Client: An aspartate on a helix of my target faces the light-chain loops of my antibody Fv. The target is the sugar-specific transcriptional regulator TrmB from Haloarchaeobius, possibly just one domain.

Target sequence: MSTQRAVLRQTTEPIPAELTSPTAKLIYLYLDTTGQSTVDEMQQSLDIPKLALFSVLGSLTDTGLVECDGDCYAAS

Starting Fv: VH: DVQLVESGGGLVQPGGSRKLSCSASGFTISDYLVHWVRQAPEKGLEWVAYISRKRGTTYYADTVKGRFTISRDDPKNTLFLQMTSLRSEDTAMYYCVRVFGVSINQLQMFWGQGTTLTVSS VL: DIVMTQATSSVPVTPGESVSISCRSSKSIDPENPRTSLYWFLQRPGQSPQLLIYRFSNRASGVPDRFSGSGSGTAFTLTISRLEAEDVGVYYCMQRYGRRSTFGAGTKLELK

The predicted pose of the binder on its target:
């Protein structure tokens, strides 16, 4: 685990109420705590199938809870 | 109960400036992704700018970049679009649009009624 | 920028029929790519636009199941089965790629 990601972002904010699935909560919390991540990094770190990551990230980005810049995603 | 009310439009000469407002009620504007979208007369829709939730990250369409500034006054629960160097091509109905997920599988977009800007000499 | 083309500007329609509205993109858009999204909107006369479809094929809240979105690559379709009189208006597609969004020019459905 990168100490840089842990240092760059700390959150005390509650998980957004619209995140009802455990998978969406996990991805959001991971991004909020690590700062930013690629799909490959999330797949490796969270052991979530790539198809599920794609679906959830697409939805999180459409709602504005996650921002996408190039290959990286971050909590908004 | 949710409401978005745009204001500040009207007639402006080319090269002029104008600040549009979008007053939000029934929700806290900084909790949501909010866009400005415009619709020119007898033309389609054009995305103009957005401001992200808490971080307040802004992004602009190339057609307005450098001339328009989106901003937010959180105590007033109000979104702004500051426009400068206005051109006839900027004539449009301007909408603010709130994006909200009821869940990650249920997206909503709430549009205000719009305010009309006319840029004409 | 990705250009969205709705080649047909107006379609005369009759209630009860099925209607398809086409939208093409200048760049391939992969529905599985989380950087991309595709939306359909309806603007009824005198109203603000209304979201119908998001993320290619998902119906927005309150949108009847007679509306369906499909397509991939560069070709996308909104299909309206059993069209109702209230479905007239202008239909827009919009794509998002990363932080940028662009709309098609719109396709107007009018009663015959």
């Amino acid at each position: 685990m990168s100490t840089q990601r842990a240092v760059l972002r700390q959150t005390t904010e509650p998980i957004p109420a619209e995140l009802t699935s455990p998978t969406a909560k996990l991805i959001y919390l991971y991004l909020d705590t690590t700062g930013q991540s690629t799909v490959d990094e999330m797949q490796q770190s969270l052991d979530i199938p790539k198809l599920a990551l794609f679906s959830v990230l697409g939805s999180l980005t459409d709602t504005g809870l996650v921002e996408c810049d190039g290959d990286c995603y971050a909590a908004s | 109960d949710v409401q978005l009310v745009e204001s500040g439009g009207g007639l402006v000469q080319p090269g002029g400036s104008r600040k549009l407002s979008c007053s939000a009620s029934g929700f806290t504007i900084s909790d949501y992704l909010v866009h400005w979208v415009r619709q020119a007369p007898e033309k389609g829709l054009e995305w103009v700018a957005y401001i992200s939730r808490k971080r307040g990250t802004t992004y602009y369409a190339d057609t307005v970049k450098g001339r328009f500034t989106i901003s937010r006054d959180d105590p007033k629960n109000t979104l702004f679009l500051q426009m400068t160097s206005l051109r006839s091509e900027d004539t449009a109905m301007y909408y603010c649009v709130r994006v909200f997920g009821v869940s990650i599988n249920q997206l909503q977009m709430f549009w205000g009624q719009g305010t009309t800007l006319t840029v004409s000499s | 920028d990705i250009v969205m083309t709705q080649a047909t500007s107006s379609v005369p329609v009759t209630p009860g029929e099925s209607v398809s509205i086409s939208c093409r993109s200048s760049k391939s858009i992969d529905p599985e790519n989380p950087r991309t999204s595709l939306y359909w909107f309806l603007q009824r006369p005198g109203q603000s636009p209304q979201l119908l479809i998001y993320r290619f094929s998902n119906r927005a809240s309150g949108v009847p199941d007679r509306f369906s979105g499909s397509g991939s690559g560069t070709a996308f379709t909104l299909t309206i089965s059993r069209l109702e009189a209230e479905d007239v208006g202008v239909y827009y597609c919009m794509q998002r790629y990363g932080r940028r969004s662009t709309f098609g020019a719109g396709t107007k459905l009018e009663l015959k």

Consultant: That is target D62, which hydrogen-bonds to light-chain S37 and Y39 and forms a salt bridge with light-chain R96. Numbering is sequential along each chain, not an antibody scheme. All structures and outcomes here come from comparing computed models, not from measurement.

Client: How do heavy-chain V to E at position 102 and light-chain E to Y at position 32 affect the favourability of binding?

Consultant: Predicted favourability goes up, and this becomes the incumbent, the best design so far. Position 102 in CDR-H3 grazes target E18 before and after. Position 32 in CDR-L1 goes from brushing target L51 and F54 to brushing only F54. Tyrosine may suit that hydrophobic patch better than a charge, but such faint contacts cannot apportion credit.

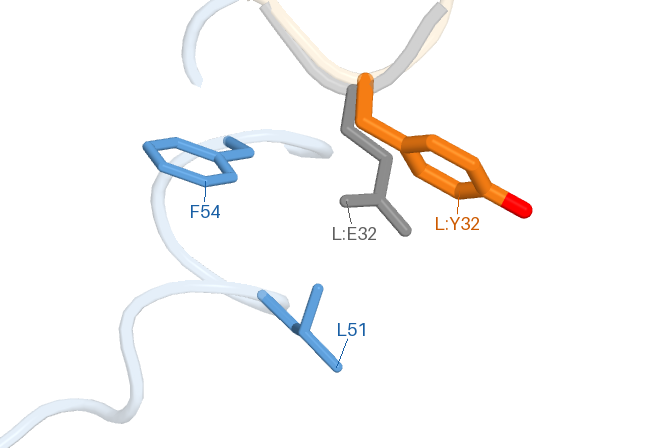
Light-chain E to Y at position 32 near target L51 and F54, with the old side chain gray, the new orange and target residues blue. Throughout, dashed lines are the polar contacts of just the one model drawn; a bond that most other predictions lack is treated as absent in the text.

Client: Would it bind better or worse after heavy-chain E to R at position 102 and light-chain R to G at position 96?

Consultant: Far worse, the model predicts, with no reliable pose. R96 in CDR-L3 rests on target T61 and pairs with D62. Glycine can do neither, a likely cost, though the mutation beside target E18 may contribute.

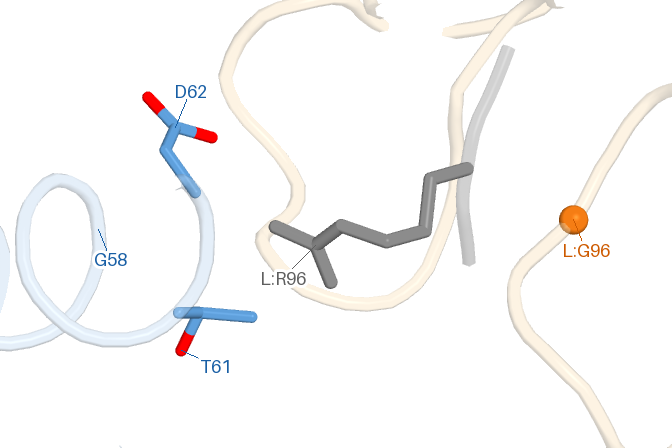
Light-chain R to G at position 96, with target G58, T61 and D62.

Client: What's the outcome of heavy-chain K to R at position 54?

Consultant: No meaningful predicted shift, so the incumbent stays. In CDR-H2, the lysine skims target S76, while arginine forms salt bridges with target E13 and D32 and hydrogen-bonds to the S76 backbone. Perhaps these bonds barely repay the cost of displacing water.

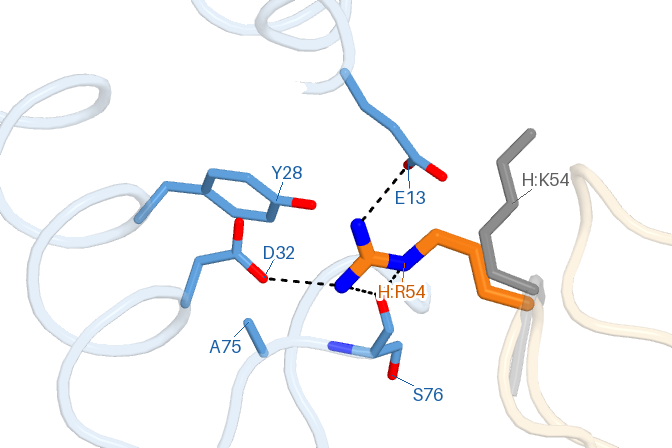
Heavy-chain K to R at position 54, with target E13, D32 and S76.

Client: Do heavy-chain S to Y at position 52 and R to I at position 53 reduce the hold?

Consultant: Yes, the predicted hold drops sharply, and the pose becomes uncertain. S52 hydrogen-bonds to target E67, and R53 lies along target G64, L65 and S76. Tyrosine may be too bulky, or isoleucine too short.

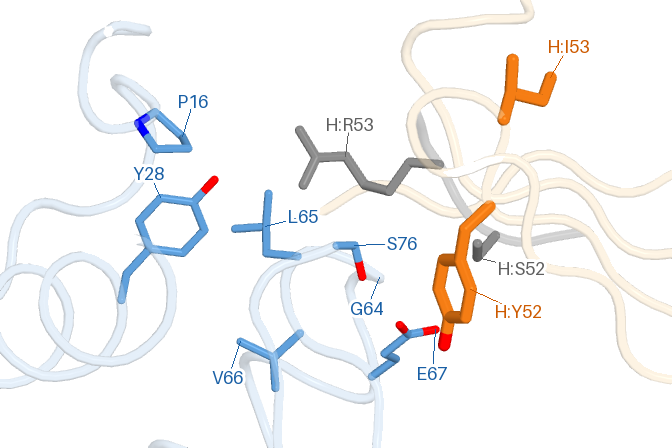
Heavy-chain S to Y at position 52 and R to I at position 53, with target G64, L65, E67 and S76.

Client: How does light-chain P to Y at position 34 affect favourability?

Consultant: It falls steeply in the prediction. This CDR-L1 proline nestles against target F54, L57 and Y73. Tyrosine trades L57 for V39 and C68, while light-chain R35, R55 and R96 lose their packing on target C68, D62 and T61 respectively. The larger ring probably dislodges the surrounding loops.

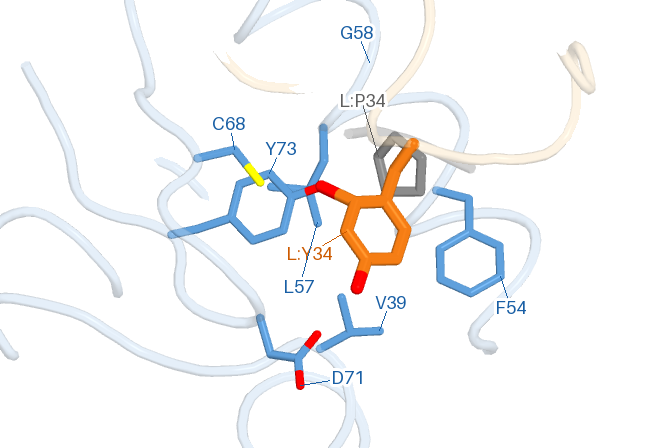
Light-chain P to Y at position 34, with target V39, F54, L57, C68 and Y73.

Client: Better or worse with heavy-chain I to V at position 104 and light-chain G to K at position 98?

Consultant: Worse, as modelled. I104 in CDR-H3 spans target E18, S59 and T63, whereas valine keeps only S59, with a backbone hydrogen bond. In CDR-L3, the lysine meets target G70, where glycine grazed C68. Lost isoleucine packing is a plausible cause, but neither mutation is isolated.

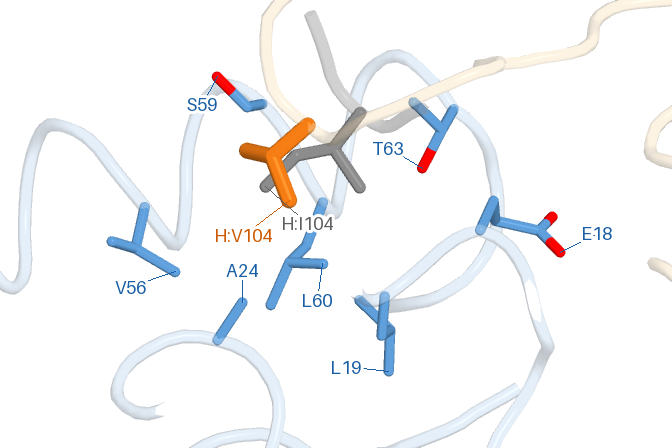
Heavy-chain I to V at position 104, with target E18, S59 and T63.

Client: What comes of heavy-chain L to N at position 107?

Consultant: A large predicted reduction. This CDR-H3 leucine sits against target T63, which asparagine hardly reaches. That suggests the spot needs hydrophobic cover that a polar amide cannot give.

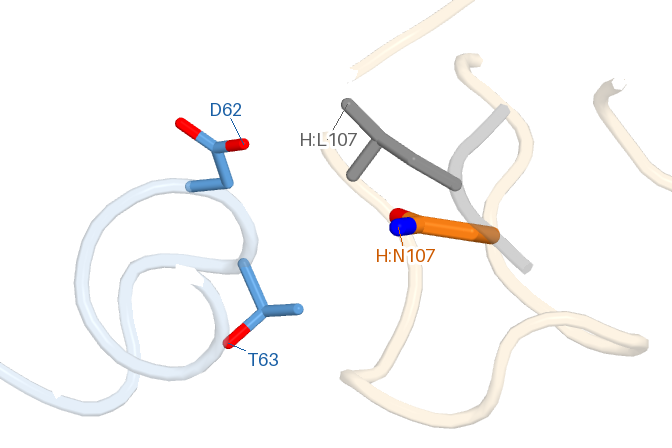
Heavy-chain L to N at position 107, with target D62 and T63.

Client: Does light-chain R to A at position 99 weaken the hold?

Consultant: No, the computed hold is about the same, and the incumbent stays. A salt bridge to target D69 and a hydrogen bond to the C68 backbone disappear. However, heavy-chain R53 gains a hydrogen bond to target Y28, and heavy-chain K54 and R55 gain backbone bonds to S76, which may compensate.

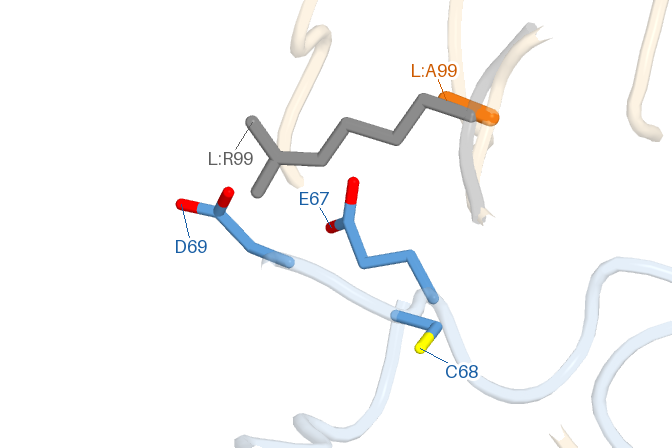
Light-chain R to A at position 99, with target C68 and D69.

Client: What happens to favourability with light-chain R to I at position 96 and G to P at position 98?

Consultant: It is predicted to go down. Proline settles against target C68, but isoleucine loses the T61 packing and D62 salt bridge. Light-chain S37 also loses its hydrogen bond to D62, and light-chain R55 its packing there. As in round two, removing R96 is a likely but unseparated cause.

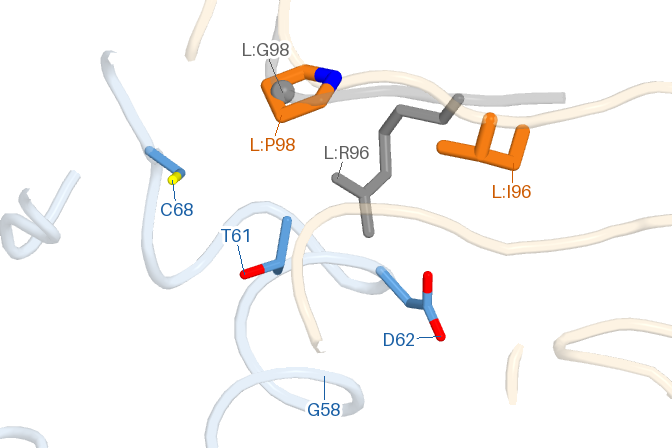
Light-chain R to I at position 96 and G to P at position 98, with target T61, D62 and C68.

Client: Better or worse after heavy-chain E to R at position 102 alone?

Consultant: Worse, according to the model. Both residues only graze target E18, and simple charge pairing would favor arginine, so the contacts don't explain it. Round two's steeper fall suggests that losing light-chain R96 added damage.

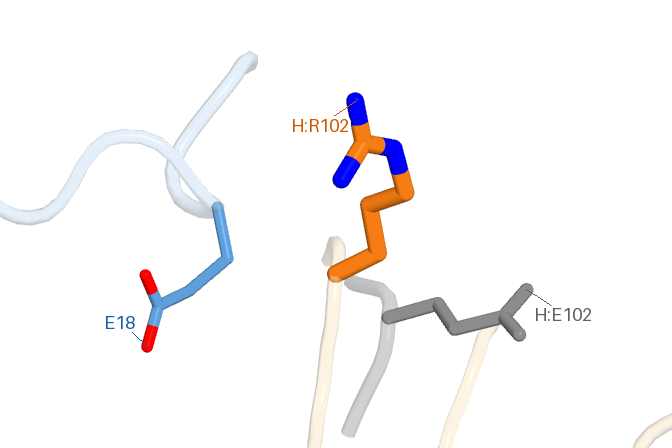
Heavy-chain E to R at position 102, with target E18.

Client: What's the outcome of heavy-chain R to N at position 53 and S to D at position 103?

Consultant: A large predicted reduction, with no dependable pose. Asparagine lacks arginine's reach along target G64, L65 and S76, and aspartate puts a negative charge where serine brushed target E18. Either could hurt.

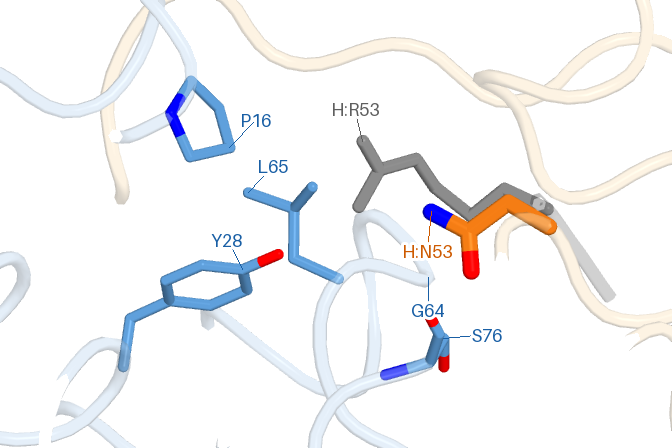
Heavy-chain R to N at position 53, with target G64, L65 and S76.

Client: Do heavy-chain R to V at position 53 and I to S at position 104 loosen the hold?

Consultant: Yes, greatly, in the prediction, and the model cannot place the Fv with confidence. Both side chains shrink, presumably uncovering target G64 and L65 on one side and S59 and T63 on the other.

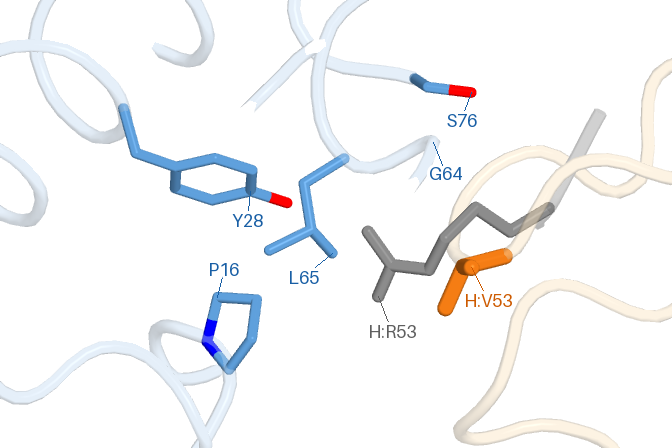
Heavy-chain R to V at position 53, with target G64, L65 and S76.

Client: How do light-chain Y to R at position 39 and R to D at position 55 affect favourability?

Consultant: Computed favourability plunges, leaving no trustworthy pose. Y39 hydrogen-bonds to target D62, and R55 in CDR-L2 forms a salt bridge with it while lying on G58. Aspartate would probably repel D62, and the new arginine evidently cannot compensate.

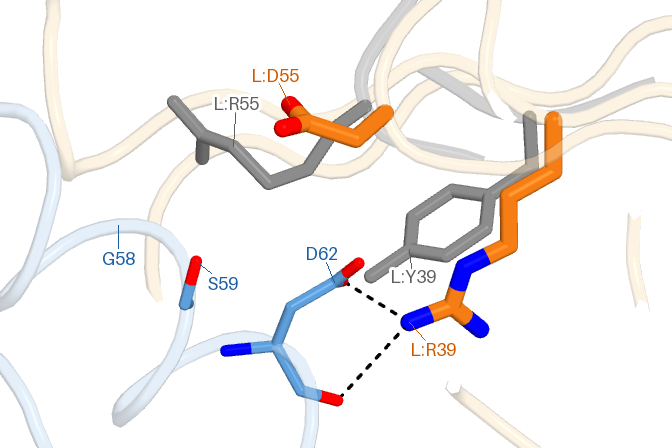
Light-chain R to D at position 55 and Y to R at position 39, with target G58 and D62.

Client: Better or worse after heavy-chain G to A at position 101?

Consultant: Better, as predicted, making it the incumbent. The CDR-H3 glycine only skims target E18, while alanine rests on T63, and light-chain R55 gains contact with target S59. The methyl group may fill a gap or steady the loop.

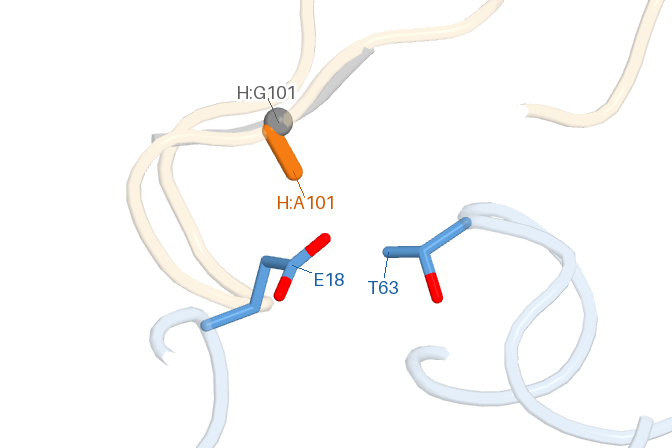
Heavy-chain G to A at position 101, with target E18 and T63.

Client: What comes of light-chain G to E at position 98 and R to Q at position 99?

Consultant: A predicted improvement, and both are carried forward. E98 lies against target C68 and D69 and hydrogen-bonds to the G70 backbone, despite D69's like charge. Position 99 moves from target C68 and D69 to E67, which also gains a hydrogen bond from heavy-chain Y59. Together these gains seem to outweigh lost packing by heavy-chain A101 on T63 and light-chain R55 on S59 and D62.

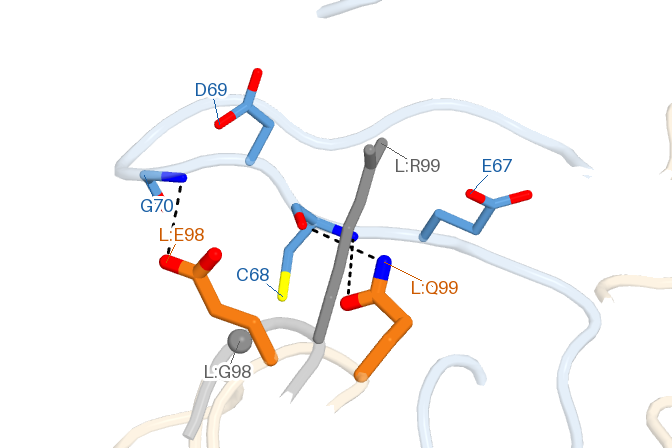
Light-chain G to E at position 98 and R to Q at position 99, with target E67, C68, D69 and G70.

Client: Do heavy-chain A to P at position 101 and light-chain R to Y at position 55 reduce the hold?

Consultant: Yes, the modelled hold is much weaker. Proline presses on target E18 and T63, but heavy-chain I104 loses its backbone bond to E18 and heavy-chain L107 its contact with D62. Tyrosine still meets target G58 and D62, without the salt bridge. Loop distortion or lost charge could be responsible.

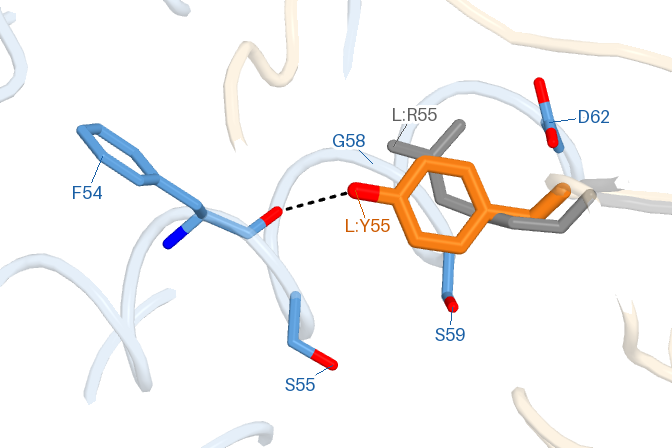
Light-chain R to Y at position 55, with target G58 and D62.

Client: How does heavy-chain T to N at position 57 affect favourability?

Consultant: It is essentially unaffected in the model, so the incumbent stays. In CDR-H2, asparagine hydrogen-bonds to target E67, which threonine only brushed. With heavy-chain S52 and Y59 already there, another donor may add little.

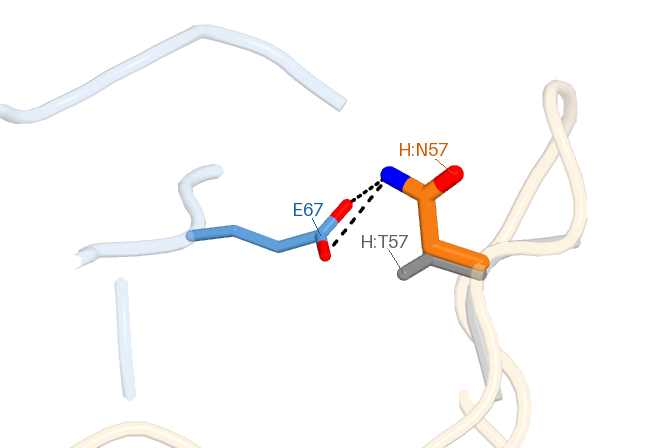
Heavy-chain T to N at position 57, with target E67.

Client: Better or worse with heavy-chain R to H at position 55 and Y to E at position 59?

Consultant: Neither, predicted binding is similar. Position 55 skims target S76 either way, and glutamate gives up tyrosine's bond to E67. Heavy-chain R53 also leaves target G64, and light-chain Q99 leaves E67. The contacts don't explain why this costs so little.

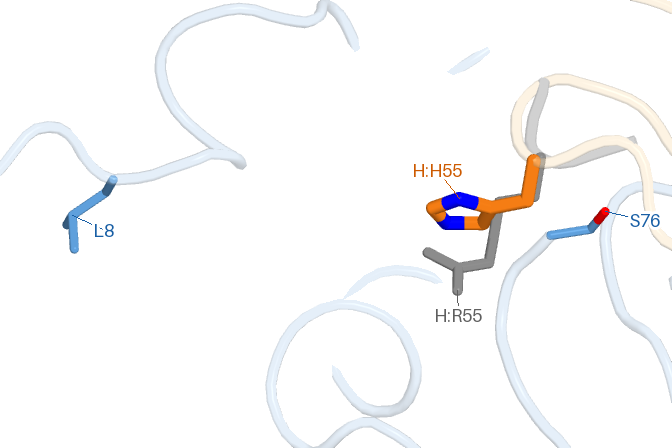
Heavy-chain R to H at position 55, with target S76.

Client: Which design comes out best?

Consultant: The incumbent from round fifteen, with a confidently modelled interface and far better predicted binding than the start. It carries heavy-chain A101 and E102 and light-chain Y32, E98 and Q99.

Final Fv: VH: DVQLVESGGGLVQPGGSRKLSCSASGFTISDYLVHWVRQAPEKGLEWVAYISRKRGTTYYADTVKGRFTISRDDPKNTLFLQMTSLRSEDTAMYYCVRVFAESINQLQMFWGQGTTLTVSS VL: DIVMTQATSSVPVTPGESVSISCRSSKSIDPYNPRTSLYWFLQRPGQSPQLLIYRFSNRASGVPDRFSGSGSGTAFTLTISRLEAEDVGVYYCMQRYEQRSTFGAGTKLELK

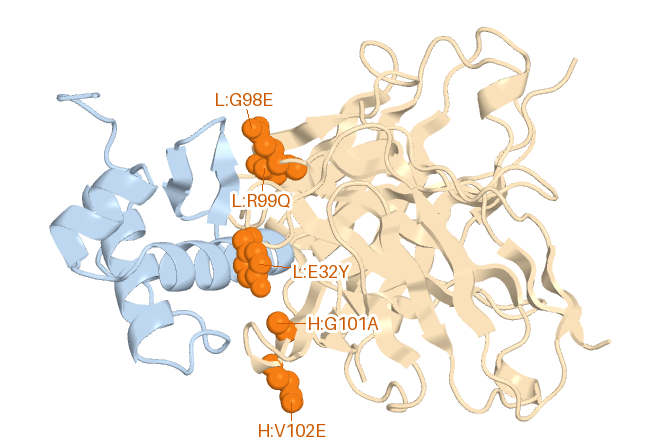
The final complex, target pale blue and binder pale orange, with side chains that differ from the start as orange spheres.

Client: What does this target want from a binder?

Consultant: The predictions favor surrounding target D62 with positive charges at light-chain 55 and 96 and hydroxyl groups at light-chain 37 and 39. They favor hydrophobic heavy-chain I104 and L107 over target T63, a small alanine at heavy-chain 101, and compact light-chain P34 against target F54, L57 and Y73. Heavy-chain R53 seems worth keeping along target G64 and L65, with S52 bonded to E67, although these were only replaced in paired mutations. Light-chain E98 and Q99 together suit target E67 to G70.

They disfavor tyrosine at light-chain 34, asparagine at heavy-chain 107, arginine at heavy-chain 102 and, less certainly, removing the arginines around D62. Extra polar bonds from heavy-chain 54 or 57 bring no predicted gain.